Mutating a minibinder against V-type ATP synthase subunit F

The starting design is a 67-residue minibinder whose two helices, joined by a loop, lie across a largely hydrophobic surface of its target, V-type ATP synthase subunit F from Acholeplasmataceae. All structures and binding effects here are computed, not measured.

Target: MAKVDIVAIAEDDTVLLFNAIGIKTYTIKEKVALEKKIAELALEKCKIIYLSESLYELVPEVIEKYELESYPIIIPLPLKETKESVGIKQIKKNVEKAIGFDIL

Starting design: SDEEIRAFRMAKEAYQRSLEAIRRRKLSEEELRELEDAQERLGRSLTEFAREVFDEEEARRRFRERQ

Co-folded model of the target and the binder:
Amino acid sequence: MAKVDIVAIAEDDTVLLFNAIGIKTYTIKEKVALEKKIAELALEKCKIIYLSESLYELVPEVIEKYELESYPIIIPLPLKETKESVGIKQIKKNVEKAIGFDIL
Amino acid sequence: SDEEIRAFRMAKEAYQRSLEAIRRRKLSEEELRELEDAQERLGRSLTEFAREVFDEEEARRRFRERQ
Repeated sequence: MAKVDIVAIAEDDTVLLFNAIGIKTYTIKEKVALEKKIAELALEKCKIIYLSESLYELVPEVIEKYELESYPIIIPLPLKETKESVGIKQIKKNVEKAIGFDIL
Repeated sequence: SDEEIRAFRMAKEAYQRSLEAIRRRKLSEEELRELEDAQERLGRSLTEFAREVFDEEEARRRFRERQ
């Protein structure tokens, strides 16, 4: 498998958290570099691109372009929200709720 | 770790958002199947990660109690 199906991009290294679940990540701050990376991923037939909300708002032209196509699906994520939600108990409770599987 | 729990929470949110996005998109049957396959692999990765982050023994105990 040479293709990368799912990618996450953010303006700082918080996106590296996604490596833990096998998602390829890029840290990109500049509009032009972001536009080039997204075009590169589209040519490689990437299926899903997660962008931080900041980056999503930085490239509205790119978002509009790919809404007309099947791939890639570009999805905004609020990657910085967790800075304000601290405490092992709170995070653990949220994870248990999010798992929501009968086997767990 | 706090970092691992944050990663799971964000990845779960990502999983939910991509599921909604796929269902709203006008896709061929083949394209939909390809995206659903990628989404399912992500879902399995999330489940495996959750087991690593949270005590597997505790998870198995909870599973037996729910059966």

Binder helix 1 covers target L17, F18, Y50 and I75, the loop meets the backbone around target E69, and helix 2 runs from target Y71 past K47 to I21. Each mutant is made from, and compared with, the best design so far, called the template.

1. Would you expect F8→D to destabilise the complex? Result: Yes, it is predicted to be greatly destabilised. F8, in binder helix 1, only grazes target V95 and A98, and the mutant cannot be placed reliably. A charge may be costly beside these nonpolar residues. F8 stays.

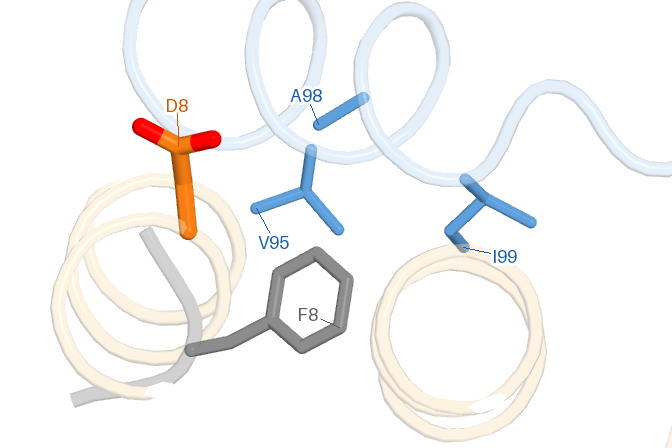
F8→D near target V95, A98 and I99, with the old side chain gray, the new one orange and target residues blue. In every panel, a dashed line is a polar contact in that particular model; the text goes by what most predictions agree on, which may be fewer bonds.

2. True or false: I5→L/F49→T changes binding very little. Result: False; predicted binding deteriorates sharply. Binder I5 brushes target V95, while F49 in helix 2 rests on target A20 and I21. Small, polar threonine may cover that patch poorly, but the mutant's pose is uncertain and neither mutation is isolated. Both are dropped.

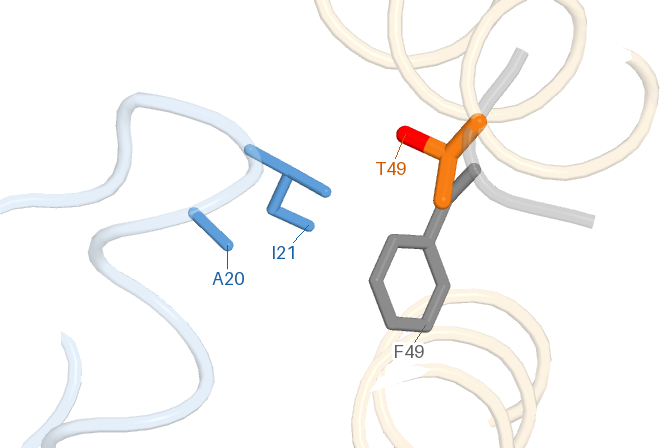
F49→T beside target A20 and I21.

3. After A21→H, how well does this binder bind? Result: Less well than before, by prediction. Binder A21, in helix 1, sits against target I75. No dependable pose emerges, though a bulky, polar ring could crowd this contact. A21 stays.

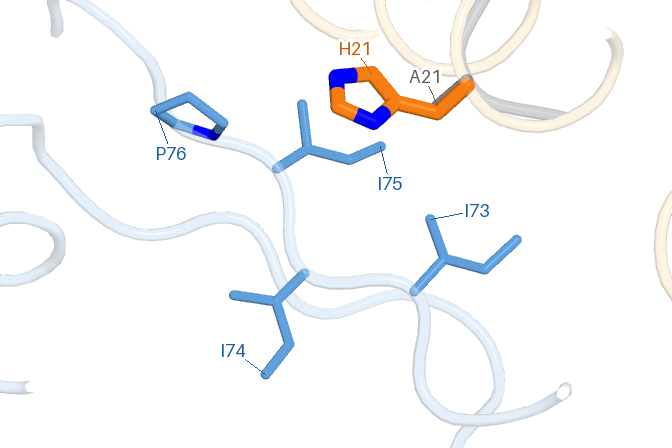
A21→H beside target I73 to P76.

4. In which direction does F8→Q/R62→H push binding? Result: Downward, in the model. Binder F8 skims target V95 and A98, whereas R62 in helix 2 has no lasting contact. The mutant's contacts are unresolved, but the loss echoes the earlier polar replacement of F8, without clearing R62→H. Neither is kept.

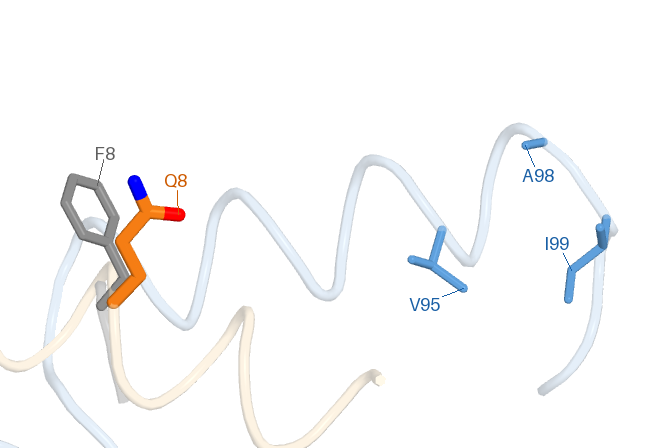
F8→Q near target V95, A98 and I99.

5. Does E34→L/L35→I gain or lose affinity compared with the template? Result: It loses predicted affinity. In binder helix 2, E34 hydrogen-bonds to target Y71, and L35 nestles among target K47, I48, Y71 and I73. Leucine's side chain cannot make that hydrogen bond, and β-branched isoleucine may fit differently, though no reliable pose confirms either explanation. The template stands.

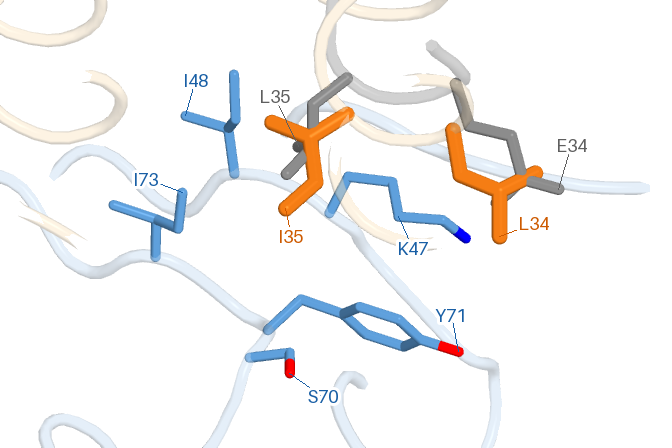
E34→L/L35→I among target K47, I48, Y71 and I73.

6. Does binding get worse or better with D2→N/A14→S? Result: Much worse, the prediction says. In binder helix 1, D2 makes no stable contact, while A14 lies against target Y50 and L77, its backbone hydrogen-bonded to Y50. The mutant's placement is uncertain, but burying a serine hydroxyl there could be costly. Both are discarded.

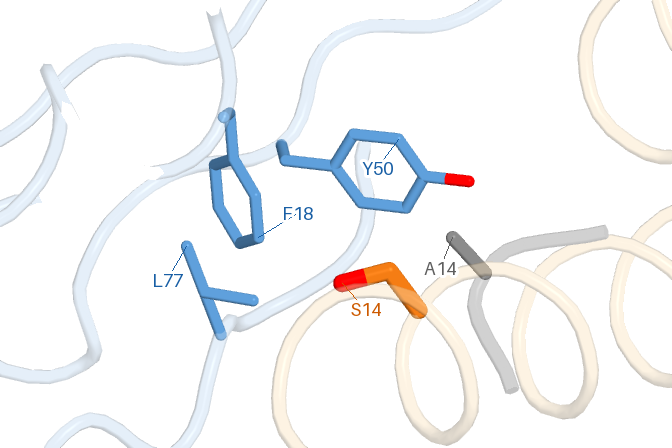
A14→S beside target F18, Y50 and L77.

7. Would you expect F54→E to destabilise the complex? Result: Yes, computed stability falls. F54, in binder helix 2, has no persistent target contact here, and the mutant has no trustworthy pose, so contacts do not explain the loss. F54 stays.

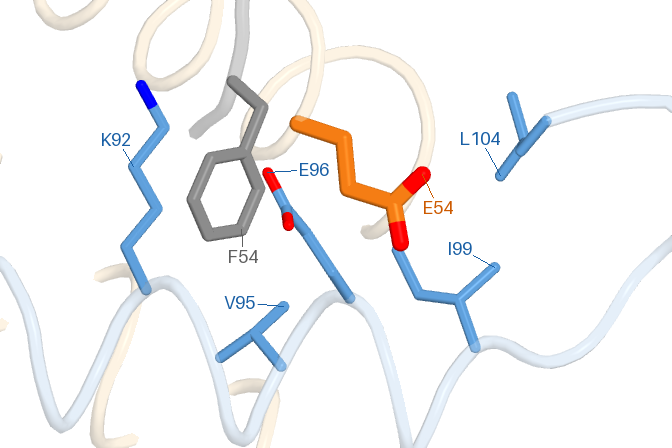
F54→E near target V95, E96 and I99.

8. True or false: A7→F/L35→Y changes binding very little. Result: False; predicted binding improves. In binder helix 1, A7 touches only target L17, whereas F7 also reaches F18 and I21. Binder Y35 gives up leucine's contact with target Y71, keeps K47, I48 and I73, and adds hydrogen bonds to the backbone of K47 and S70. The pose shifts: binder E34 gains a salt bridge to target K47, while binder A11 leaves target F18 and I21. Wider hydrophobic cover and polar anchoring may both help. This becomes the template.

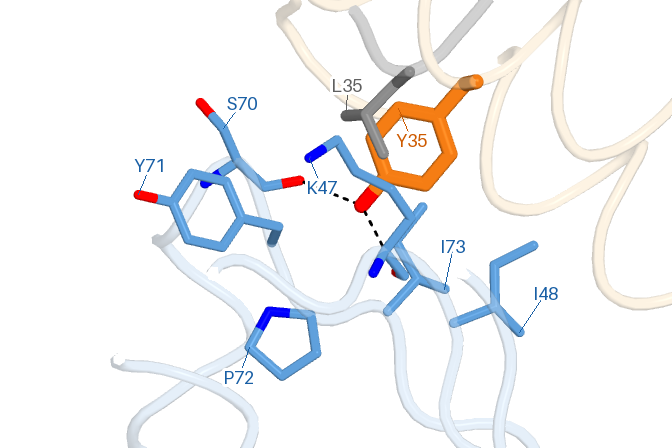
L35→Y among target K47, I48, S70 and I73.

9. After F8→W/A14→K, how well does this binder bind? Result: It is expected to bind far less well. In the template, binder F8 now meets target I91, and A14 meets target Y50. Both replacements are larger, and lysine brings charge to a nonpolar spot. Crowding is plausible, but the new contacts are unknown. Neither is kept.

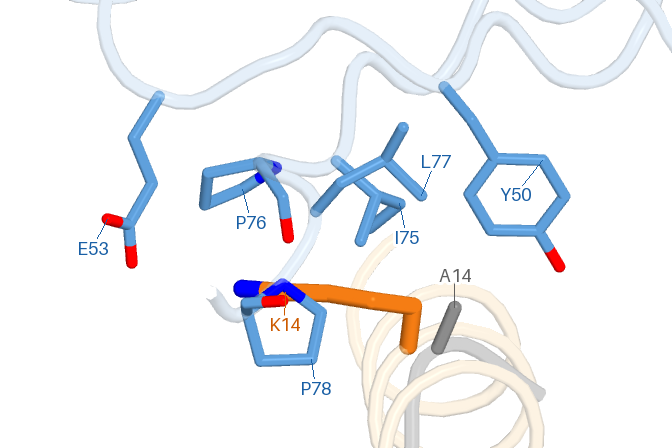
A14→K near target Y50, E53 and L77.

10. In which direction does F7→M/R25→L push binding? Result: Steeply downward, as modelled. Binder F7 covers target L17, F18 and I21, while loop residue R25 hydrogen-bonds to the backbone of target Y66 and E69. Methionine lacks the flat ring, and leucine lacks arginine's hydrogen-bond donors. With no settled pose, either could be responsible. F7 and R25 stay.

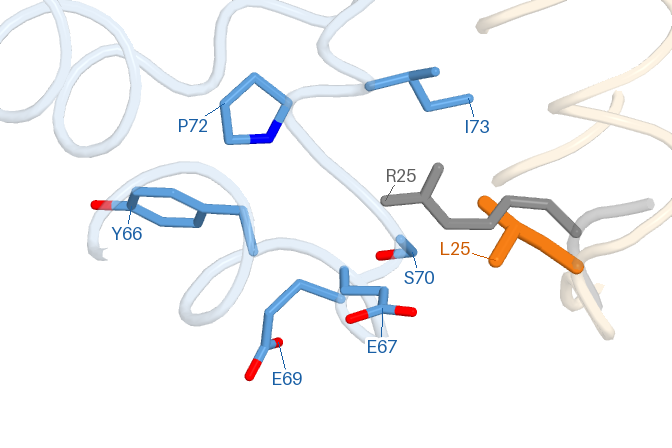
R25→L near target Y66, E67, E69 and I73.

11. Does R6→A/F49→M gain or lose affinity? Result: Neither; predicted affinity is roughly conserved. Binder position 6, in helix 1, makes no regular contact with either side chain. M49 keeps target I21 but loses A20, and in the shifted pose binder L42 leaves target Y50. Methionine may preserve enough hydrophobic cover where threonine might not. The template is unchanged.

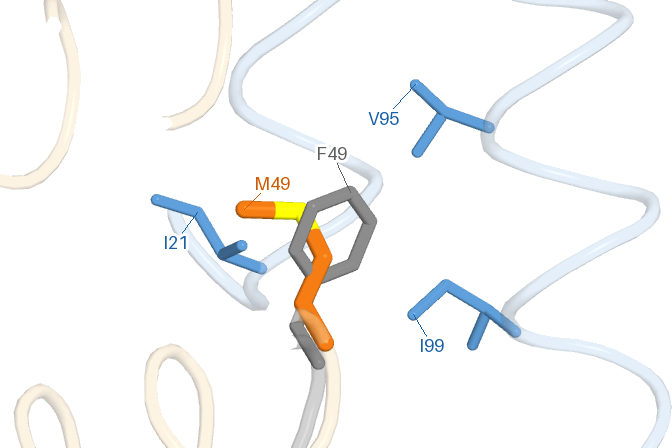
F49→M near target I21, V95 and I99.

12. Does binding get worse or better with A14→I/A38→H? Result: Far worse, by prediction. Binder I14 adds target F18 and L77 to Y50, and H38 in helix 2 adds target K47 to D5 and I6. However, binder S18 and L42 lose their packing against target Y50, and L42 also leaves I6. The larger side chains may prop their neighbours away from the target. Both are dropped.

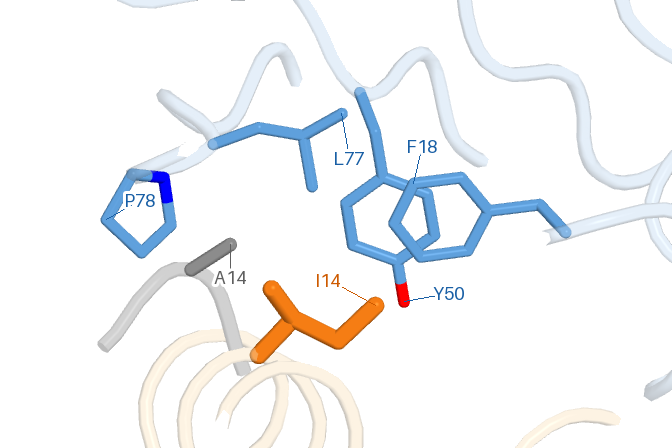
A14→I among target F18, Y50 and L77.

13. Would you expect L46→I to destabilise the complex? Result: No, it is predicted to be stabilised. Either side chain, in binder helix 2, touches target I21. The binder resettles, bringing A14 onto target L77 and A21 onto target I75 while shedding other contacts, including that of R17 with target P78. The benefit may come from better seating of helix 1. I46 joins the template.

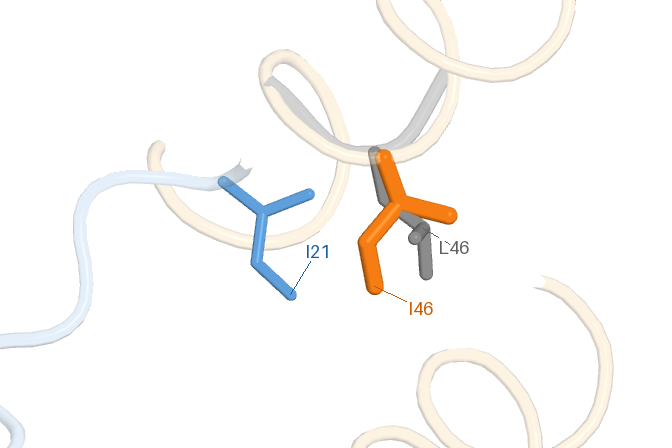
L46→I beside target I21.

14. True or false: I5→E/E13→L/G43→R changes binding very little. Result: False; computed binding improves. None of the old residues holds a contact in the template. As the pose shifts, L13 in binder helix 1 settles on target P78, while E5 grazes target I91 and V95, and R43 in helix 2 brushes target F101. Leucine suits proline's nonpolar ring, and replacing glycine may steady the helix, but the credit cannot be divided. All three carry forward.

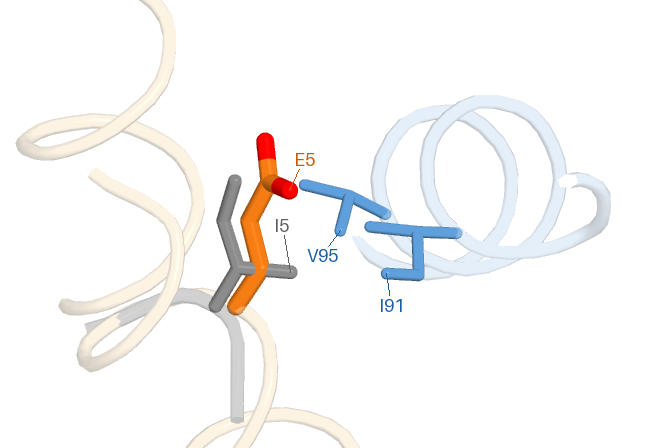
I5→E near target I91 and V95.

15. After E31→V, how well does this binder bind? Result: About as well as before, in the model. Early in binder helix 2, E31's hydrogen bond to target S70 gives way to valine lying against target Y71. Binder E34 swaps its salt bridge with target K47 for a hydrogen bond to Y71. The trades appear to cancel, and E31 stays.

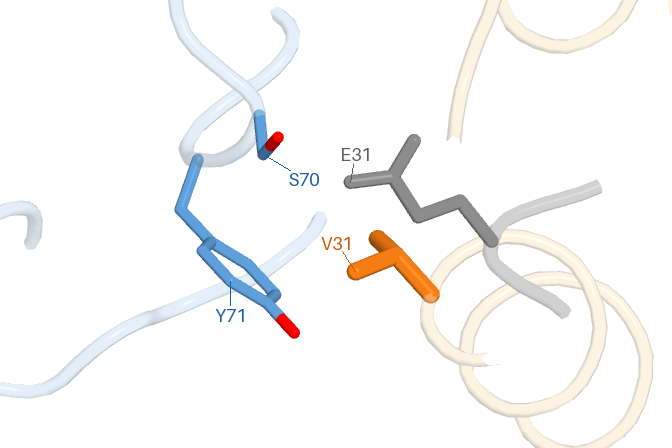
E31→V beside target S70 and Y71.

16. In which direction does S45→D push binding? Result: Nowhere much; predicted binding stays put. Serine and aspartate both rest against target I21 from binder helix 2, perhaps leaving the new charge facing water. The template keeps S45.

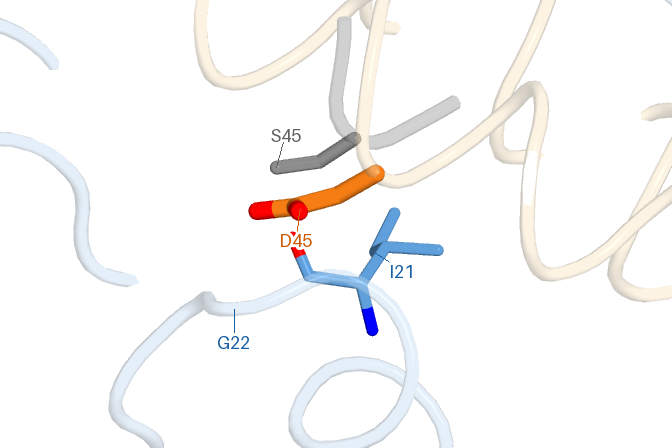
S45→D beside target I21 and G22.

17. Does Y35→L gain or lose affinity? Result: It loses modelled affinity. Binder L35 still contacts target K47, I48 and I73, and adds Y71, but the hydrogen bonds to the backbone of K47 and S70 vanish, as does binder E34's salt bridge. This lone reversal supports a contribution from tyrosine itself, probably through its hydroxyl. Y35 stays.

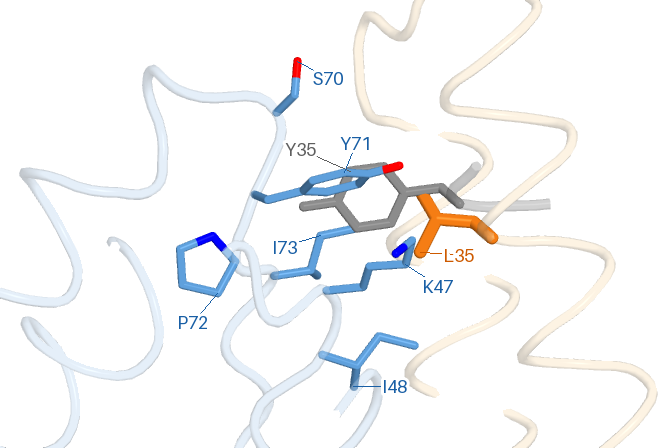
Y35→L among target K47, I48, S70, Y71 and I73.

The best design is mutant 14, which carries I5→E/A7→F/E13→L/L35→Y/G43→R/L46→I. It is predicted to bind far better than the starting design, with a confidently modelled interface.

Final design: SDEEERFFRMAKLAYQRSLEAIRRRKLSEEELREYEDAQERLRRSITEFAREVFDEEEARRRFRERQ

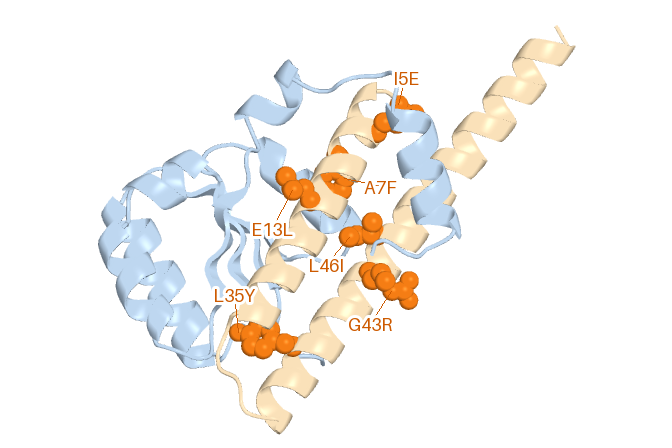
The final complex, with the target pale blue, the binder pale orange and side chains that differ from the start as orange spheres.

Against this target, the predictions favour hydrophobic cover anchored by hydrogen bonds to the target's backbone. The clearest single preferences are tyrosine at binder position 35, which packs and also bonds to target K47 and S70, and isoleucine over leucine at 46, against target I21. Combined mutations suggest an aromatic ring at binder position 7 over target L17, F18 and I21, leucine at 13 on target P78, arginine at 25 for backbone bonding, and a sizeable nonpolar residue at 49. Binder positions 31 and 45 tolerate the replacements tried.

The predictions also favour keeping alanine at binder positions 14 and 21, close against the target's strands, although 14 is never mutated alone. They disfavour added bulk or polarity at those spots, and acidic replacements for binder F8 and F54, which both lie on the target helix around V95 in the final complex.